The target is Cys-tRNA(Pro) deacylase from Parvimonas.

Target sequence: MDRNICFKTLVLEGSDKNHYVCVIPIDKHLDLKKASKCFKLKSIKMILQKELELLTGYVHGGCSPVGMKTKFKTVFDESAKNMEKFLVSAGKVRNSIIVNPIEFACFCDADFADLVVK

Starting antibody, with VH and VL each numbered sequentially: VH: EVQLVESGGGVVQPGRSLRLSCAASGFTFSSYSMHWVRQAPGKGLEWVAVIKRKGSNKYYADSVKGRFTISRDNSKSTLYLQMNNLRAEDTAVYYCAREDPNNWYNPGKLSMLFDYWGQGTLVTVSS VL: QSVLTQPPSVSAAPGQKVTISCSGSSSLDDYLGVSWYQQLPGTAPKLLIYDDDERPSGIPDRFSGSKSGTSATLGITGLQTGDEADYYCGTADISKQSQVFGGGTKLTVL

Predicted complex (target, then binder):
């Protein structure tokens, strides 16, 4: 497995109490100040494991007959933009996929930004 | 109540153009990606095109690339399909469909779902 | 991209159970959600099942879905004459931002 294409998915809580997803290279660290600036928040923090477990499932309501999964605004680290493919987790750990980052960002309604500690 | 109402279908000769409209109501139109799906008489469903909620990302089936243009006017809550250089194989009922927003992360299913459809408008391309 | 294959028709008597299969020529990956649409005669399709086995609000629980390996299945119990329709499975094509539909199955209630 080429580690240069492996990305990890991080879930965060903003100062607004909303949830956010950052996808960064597996061997890098998230820069929390860059993340908070990207999402236009005063601060942002990593979620504890037990808090993450509470965020799963479907929420039903609104104008849709389909149960809404809680939508988490998603940003991919900009290093992915120039790759033909990257490997990301699509939910469960064993359900990793290899996809084109531009196509996947479009599918997920995600943006790109500089997210990592240098 | 979510409603999608297509219009603009009719009988046209091959090589001509036609513009379809889909009037949306009962939801915040600008927050949803919108699709066209067609169905030839007696045949199955065929995806045609999408315009993402931002309006600049557009994708087309290979069978219509270069001939069809999807567009939207969020201020009028209206989706459009401009169909140029029509061919007999474009004869179909054309549906507009609303894409349910995808949350790709946990529980982890990657889906494209059309939760509401219009009733369709018939396009017939014949001599 | 994947071709989704469905039987062209199935039939069963009122009150009985029927299943409709949907098979991918490529593996149906676990991360792809399978959807099912019901199209009653002369009407638009309606979302029936999403994410393999979830029902939209308003769909009775006699409609069910499952997915295993390369195949997905729509199950209908307590068949009613009003269930006569065409049924389509579908999955996403991420690269094309599109839906791939199966060829459809005509259900006849005899």
């Amino acid at each position: 497995m080429d580690r240069n294409i492996c990305f990890k998915t991080l879930v965060l809580e903003g100062s607004d109490k909303n949830h956010y997803v950052c996808v960064i290279p597996i061997d890098k660290h998230l820069d929390l100040k860059k993340a908070s600036k990207c999402f236009k928040l005063k601060s942002i923090k990593m979620i504890l494991q037990k808090e993450l477990e509470l965020l799963t499932g479907y929420v039903h309501g609104g104008c849709s007959p389909v149960g809404m999964k809680t939508k988490f605004k998603t940003v991919f680290d900009e290093s992915a933009k120039n790759m033909e493919k990257f490997l990301v987790s699509a939910g469960k750990v064993r359900n990793s996929i290899i996809v084109n980052p531009i196509e996947f960002a479009c599918f997920c309604d995600a943006d790109f930004a500089d997210l990592v500690v240098k | 109540e979510v409603q999608l109402v297509e219009s603009g279908g009719g009988v046209v000769q091959p090589g001509r153009s036609l513009r379809l409209s889909c009037a949306a109501s009962g939801f915040t139109f600008s927050s949803y990606s919108m699709h066209w799906v067609r169905q030839a008489p007696g045949k199955g469903l065929e995806w045609v095109a999408v315009i993402k909620r931002k309006g600049s990302n557009k994708y087309y089936a290979d069978s219509v690339k270069g001939r069809f243009t999807i567009s939207r006017d969020n201020s009028k809550s209206t989706l459009y399909l401009q169909m140029n250089n029509l061919r007999a194989e474009d004869t179909a009922v054309y549906y507009c469909a609303r894409e349910d927003p995808n949350n790709w992360y946990n529980p982890g299913k990657l889906s494209m779902l059309f939760d509401y459809w219009g009733q369709g408008t018939l396009v017939t391309v014949s001599s | 991209q994947s071709v989704l294959t469905q039987p062209p028709s199935v039939s069963a008597a009122p009150g009985q159970k029927v299943t409709i299969s949907c098979s991918g020529s490529s593996s149906l990956d676990d991360y792809l959600g399978v959807s099912w649409y019901q199209q009653l005669p002369g009407t638009a399709p309606k979302l029936l099942i999403y994410d393999d086995d979830e029902r939209p609000s308003g769909i009775p629980d006699r409609f069910s879905g499952s997915k295993s390996g390369t195949s997905a299945t729509l199950g209908i119990t307590g068949l009613q004459t009003g269930d006569e329709a065409d049924y389509y499975c579908g999955t996403a094509d991420i690269s094309k931002q599109s839906q791939v539909f199966g060829g459809g199955t005509k259900l006849t209630v005899l």

All structures here are computed, and every outcome is a prediction from a modelled interface rather than a measurement.

## Step 1: VH 52 and 53

Q: What do VH K52R and R53Y do together in CDR-H2?

A: The modelled interface holds level, so the starting antibody remains the working design. VH Arg52 leaves target Cys106 and takes over the salt bridge to target Asp109 from VH Arg53, while VH Tyr53 packs against target Lys71 and Asp109. Swapping the bridge's owner may simply be an even trade.

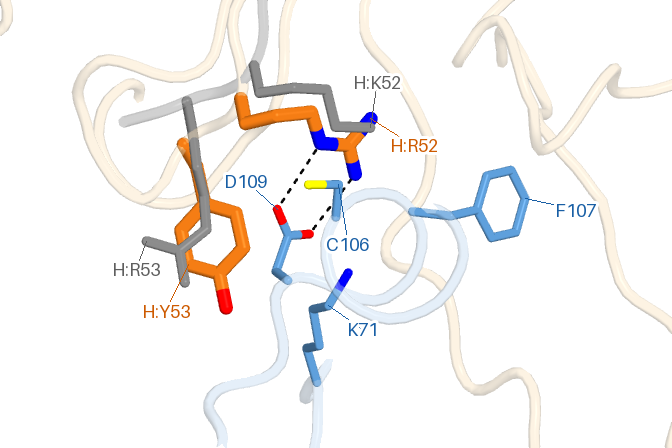
VH K52R and R53Y near target Lys71, Cys106 and Asp109, with old side chains gray, new ones orange and target residues blue. These views use one predicted model apiece and draw its polar contacts as dashes; the description keeps to bonds found in a majority of the models.

## Step 2: VH 26 and 103

Q: How do VH G26L and N103D fare?

A: They make little difference and are dropped. VH 26 in CDR-H1 hardly reaches the target as glycine or leucine. In CDR-H3, VH Asp103 gives up the asparagine's hydrogen bond to the target Thr70 backbone, but new bonds from its neighbours may compensate.

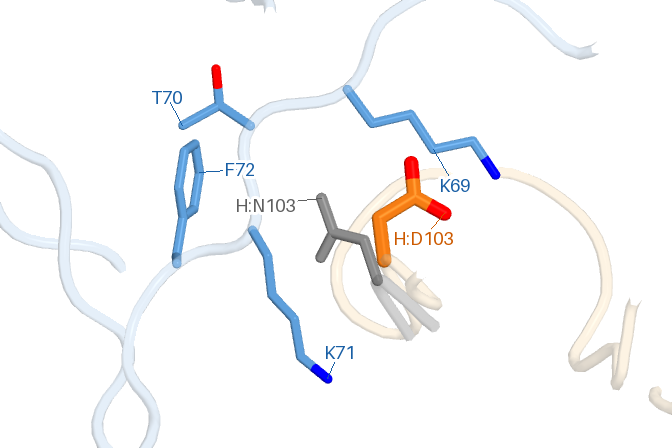
VH N103D beside target Lys69, Thr70 and Lys71.

## Step 3: VH 107

Q: What happens with VH P107L in CDR-H3?

A: The modelled interface improves, and this becomes the working design. The proline rested against target Tyr58, whereas the leucine only brushes target Gly91, Lys92, Val93 and Asn95. Removing the rigid ring may let the loop resettle, since VH Asp100 gains a salt bridge to target Lys69 and VH Tyr105 bonds to the target Thr70 backbone.

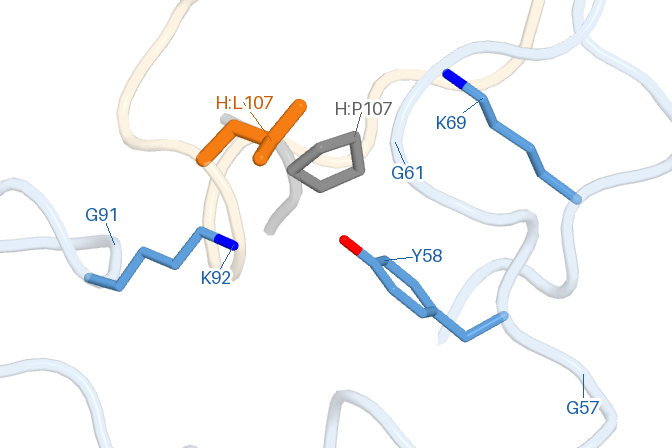
VH P107L with target Tyr58, Gly91 and Lys92.

## Step 4: VH 106

Q: And the neighbouring mutation, VH N106D?

A: The modelled interface is essentially unchanged, and asparagine stays. It hydrogen-bonds to target Gln49 and the Lys92 backbone and packs on target Leu52, while aspartate just lies against target Thr56. The contacts don't explain why that loss costs so little.

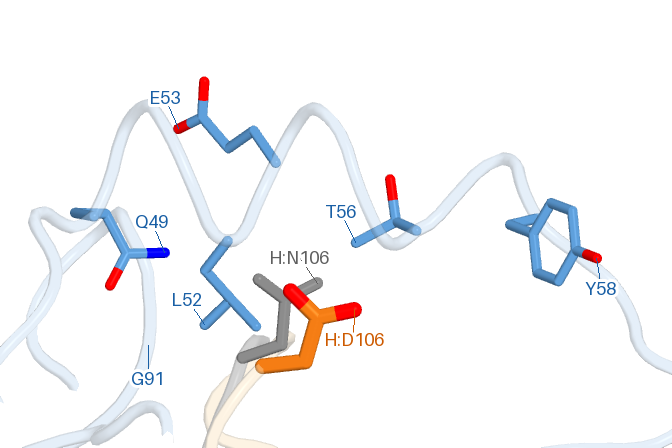
VH N106D near target Gln49, Leu52 and Thr56.

## Step 5: VL 56

Q: What does VL P56S do in CDR-L2?

A: The modelled interface stays level, so the mutation is not kept. The proline has no consistent contact in the working design. VL Ser56 and Ser57 both settle against target Pro65, but this small patch seems to add little.

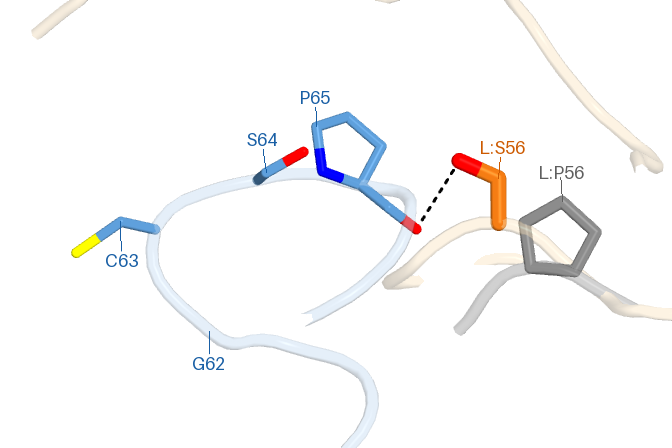
VL P56S beside target Ser64 and Pro65.

## Step 6: VH 32

Q: How does VH Y32I in CDR-H1 turn out?

A: The modelled interface deteriorates, and tyrosine stays. It only grazes target Met68, and isoleucine makes no lasting contact. However, VH Trp104 loses its packing on target Thr9, Val21 and Val88, which suggests the tyrosine helps position CDR-H3.

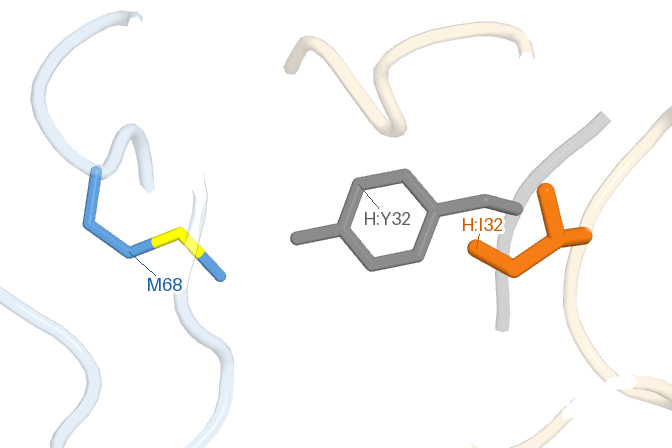
VH Y32I near target Met68.

## Step 7: VH 53

Q: What comes of VH R53K?

A: No real change follows, and the working design stands. The arginine forms a salt bridge with target Asp109 but also sits near the positive target Lys71. Lysine is barely in reach of either, so attraction and repulsion may fade together.

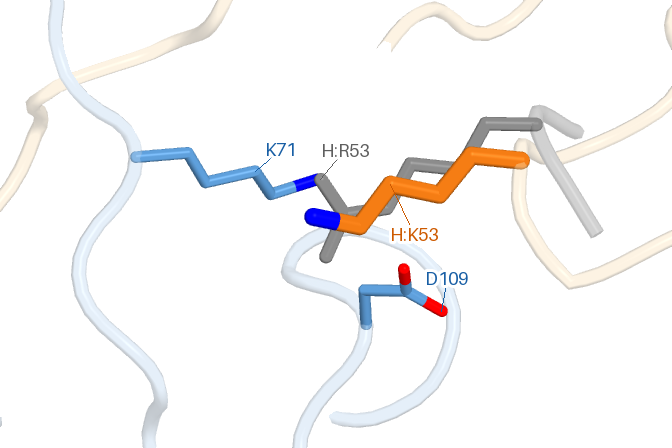
VH R53K with target Lys71 and Asp109.

## Step 8: VH 107

Q: What is the effect of VH L107T?

A: The modelled interface improves, and threonine enters the working design. Like leucine, it only skims target Gly91 and Asn95, but VH Tyr105 now packs on target Val11. The smaller side chain may help the loop seat itself, though contacts with target Cys106 and Phe107 are lost elsewhere.

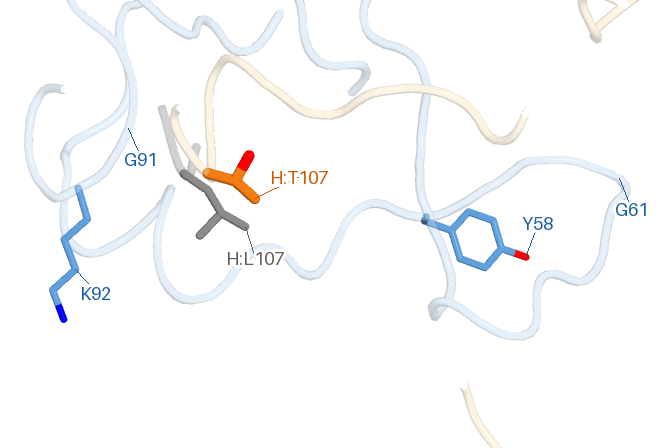
VH L107T near target Gly91 and Lys92.

## Step 9: VH 104

Q: What happens when CDR-H3 takes VH W104M?

A: The modelled interface deteriorates, so tryptophan is retained. Its rings fill a largely nonpolar pocket of target Thr9, Val21, Ala90, Phe104 and Cys108. Methionine keeps only the Phe104 packing, adds a backbone bond to target Gly91, and the antibody shifts. A slim, flexible chain probably cannot fill that space.

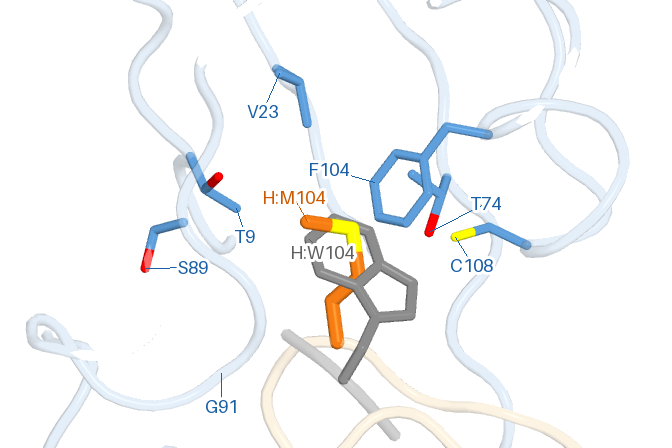
VH W104M among target Thr9, Gly91, Phe104 and Cys108.

## Step 10: VH 27, VH 105 and VL 95

Q: How do VH F27N, VH Y105F and VL S95A combine?

A: Together they make the modelled interface deteriorate, and none is kept. VH 27 and VL 95 have little or no target contact either way. VH Phe105 lacks the hydroxyl and loses the bond to the target Thr70 backbone. As the pose shifts, it moves from target Val11 and Phe72 toward Thr9, Val23 and Thr74, and VH Trp104 leaves part of its pocket. That displacement is a plausible cause, though no mutation is isolated.

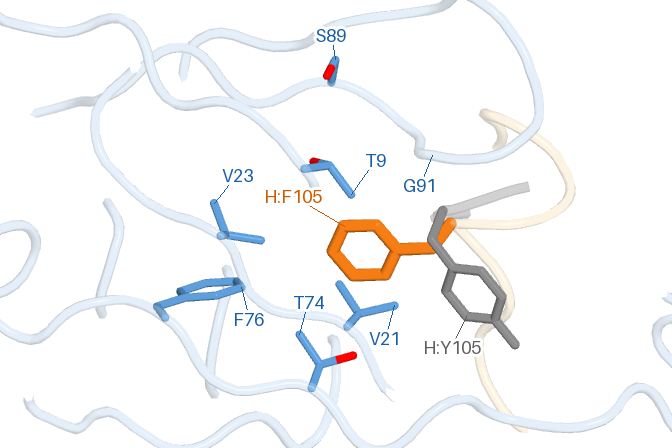
VH Y105F among target Thr9, Val21, Val23 and Thr74.

## Step 11: VH 52

Q: What does VH K52R do alone?

A: The modelled interface holds steady, and lysine stays. Both side chains sit at the fringe of target Cys106, Phe107 and Asp109, so exchanging one positive charge for another apparently matters little.

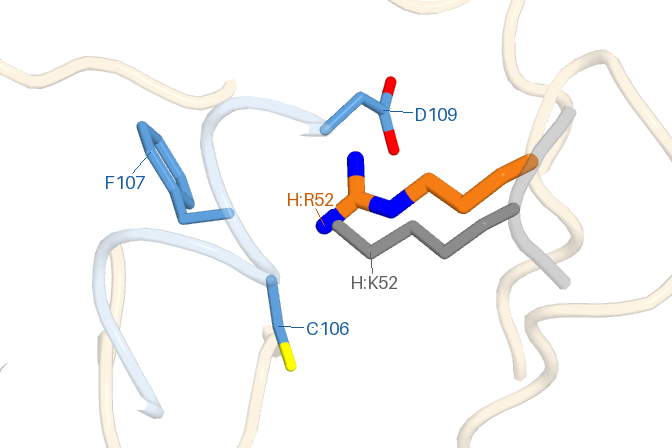
VH K52R near target Cys106, Phe107 and Asp109.

## Step 12: VH 106 and VL 94

Q: What about VH N106Y with VL I94K?

A: The modelled interface deteriorates sharply, and both are discarded. VH Tyr106 extends the contact with target Leu52 to Glu53 and Thr56, while VH Tyr105 loses target Val11. In CDR-L3, VL Lys94 keeps target Val99 but loses the isoleucine's packing on target Glu103 and Phe107. A charge on this greasy patch or a bulky ring in CDR-H3 could be responsible.

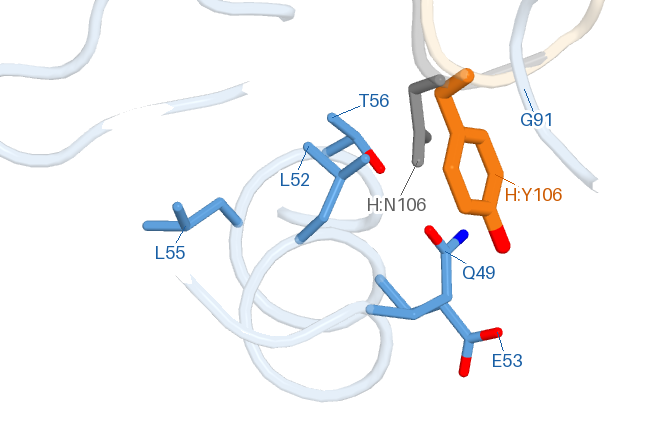
VH N106Y beside target Leu52, Glu53 and Thr56.

## Step 13: VH 53 and VL 31

Q: Where do VH R53Y and VL Y31L lead?

A: The modelled interface improves, and both join the working design. VH Tyr53 packs on target Lys71 and Asp109, removing the arginine's like-charge encounter with that lysine. In CDR-L1, VL Tyr31 touched target Ile97 and bonded to the Ile98 backbone. Leucine instead lies along the target strand from Asn95 to Ile97, pairing backbones with Ser96. Either mutation may contribute, although R53Y brought no gain alongside K52R in step 1.

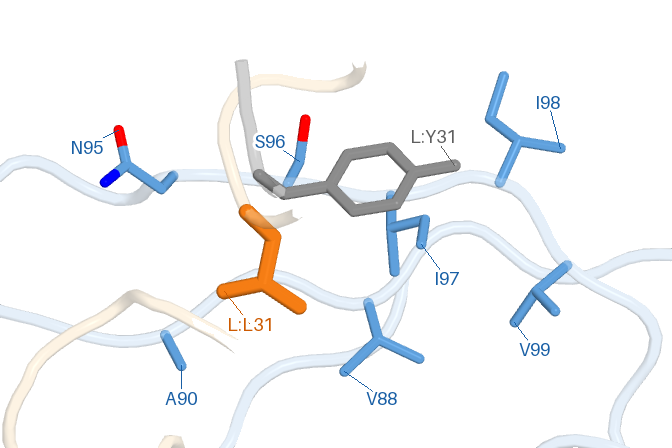
VL Y31L along target Asn95, Ser96 and Ile97.

## Step 14: VH 106, VL 30 and VL 97

Q: What results from VH N106I, VL D30S and VL Q97L?

A: The modelled interface improves, and all three carry forward. Where asparagine made only glancing contact, VH Ile106 packs against target Leu52, Leu55, Thr56 and Phe72, a good match for a branched hydrophobic side chain. VL Ser30, like the aspartate, touches target Asn95 and bonds to the Ser96 backbone. VL Leu97 keeps glutamine's packing on target Cys106 and Phe107 without its hydrogen bonds. The new nonpolar contact may outweigh the lost polar bonds, but the credit cannot be divided.

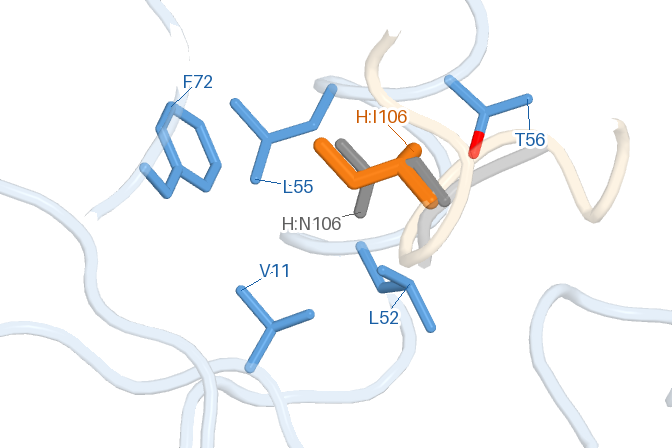
VH N106I against target Leu52, Leu55, Thr56 and Phe72.

## Step 15: VH 110

Q: How does VH L110D in CDR-H3 fare?

A: The modelled interface deteriorates severely, and leucine stays. It packs on target Phe104 and Phe107, whereas the aspartate variant cannot be placed reliably on the target at all. Burying a carboxylate against these rings would probably cost it its water without supplying a partner.

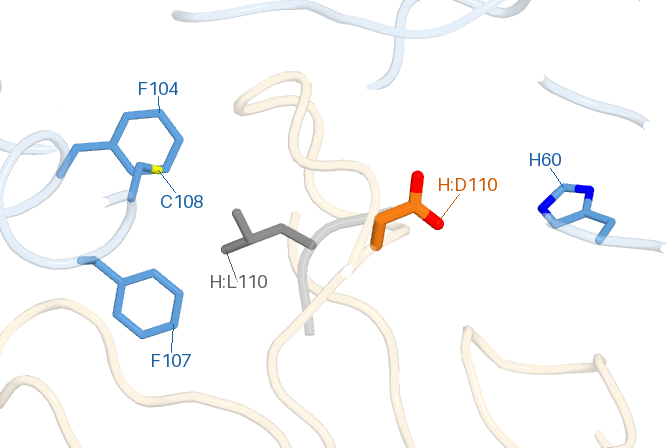
VH L110D, laid onto the earlier design's pose, near target Phe104 and Phe107.

## Step 16: VH 59 and 102

Q: What do VH Y59F and N102K bring?

A: A steep deterioration of the modelled interface rules out the pair. VH Phe59 in CDR-H2 packs on target Cys106, which tyrosine only grazed. VH Asn102 had no stable contact, and its replacement brings a positive charge toward target Lys71. Meanwhile, VH Thr107 loses target Val59 and His60, and VL Glu54 also loses that histidine. Repulsion may disturb CDR-H3, but neither mutation is tested alone.

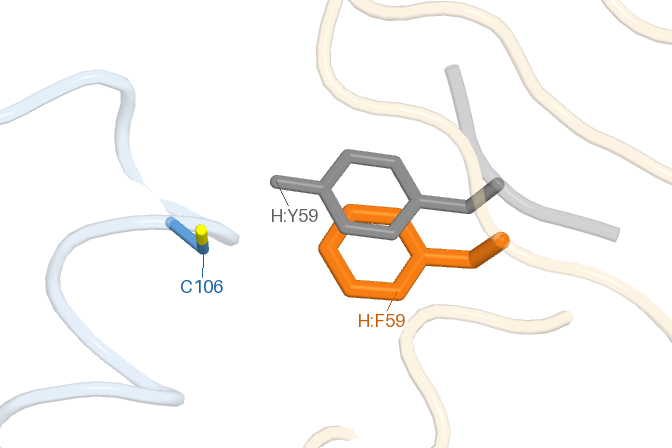
VH Y59F beside target Cys106.

## Step 17: VH 54, VH 105 and VL 30

Q: What follows from VH K54D, VH Y105W and VL S30D?

A: The modelled interface deteriorates heavily, and the working design is unchanged. VH Asp54 loses the lysine's bond to target Asp109 and salt bridge to target Asp111, as expected for an acid facing acids. VH Trp105 still packs on target Val21 and Phe72 but loses the bond to the latter's backbone. VL Asp30 falls away from target Asn95 and Ser96. The charge reversal is a natural suspect, though all three could contribute.

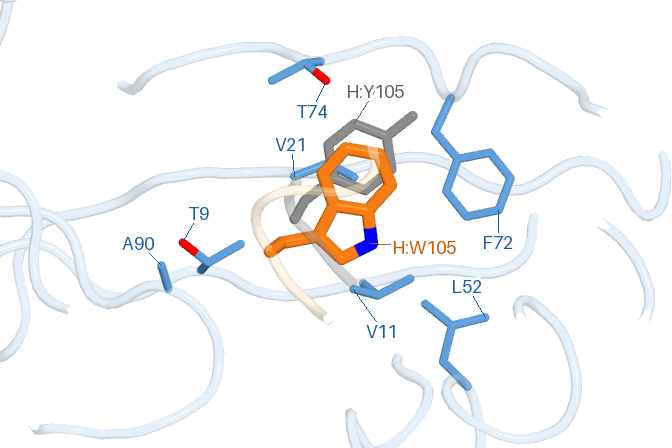
VH Y105W among target Val11, Val21 and Phe72.

## What this target wants

The best design comes from step 14 and carries VH R53Y, N106I and P107T with VL D30S, Y31L and Q97L. Its modelled interface is greatly improved over the start and is predicted with confidence.

Final sequence: VH: EVQLVESGGGVVQPGRSLRLSCAASGFTFSSYSMHWVRQAPGKGLEWVAVIKYKGSNKYYADSVKGRFTISRDNSKSTLYLQMNNLRAEDTAVYYCAREDPNNWYITGKLSMLFDYWGQGTLVTVSS VL: QSVLTQPPSVSAAPGQKVTISCSGSSSLDSLLGVSWYQQLPGTAPKLLIYDDDERPSGIPDRFSGSKSGTSATLGITGLQTGDEADYYCGTADISKLSQVFGGGTKLTVL

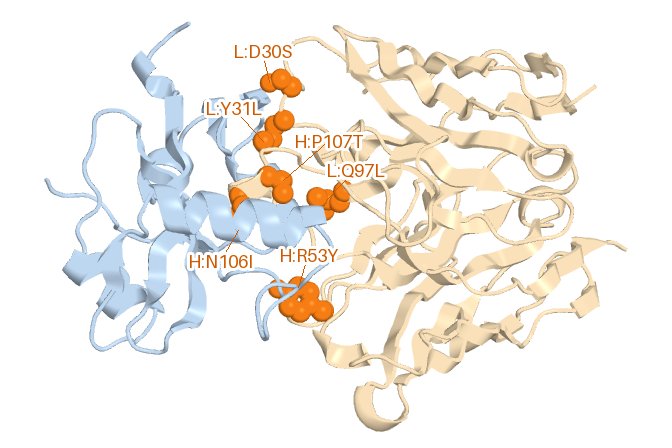
The whole final complex, with the target pale blue, the antibody pale orange and side chains that differ from the start as orange spheres.

The predictions favor a hydrophobic core built on CDR-H3. VH 104 wants a large aromatic for the pocket between the target's strands and Phe104, and VH 110 wants a nonpolar side chain against target Phe104 and Phe107. These have the clearest evidence from single mutations, along with VH 107, where threonine beats leucine and leucine beats proline.

Evidence from combined mutations favors tyrosine at VH 105 beside target Phe72, isoleucine at VH 106 against the helix bearing target Leu52 and Leu55, and aliphatic side chains at VL 94 and 97 around target Phe107. At the edges, the best model has VL Ser30 and Leu31 bonding to the target Ser96 backbone, and VH Lys52 and Lys54 pairing with target Asp109 and Asp111.

The predictions argue against putting charge on the target Phe104 and Phe107 patch or shrinking VH Trp104. More tentatively, they disfavor an acid facing target Asp111 and extra positive charge at VH 102 near target Lys71. They also favor keeping VH Tyr32, which hardly meets the target but appears to support the loop that does.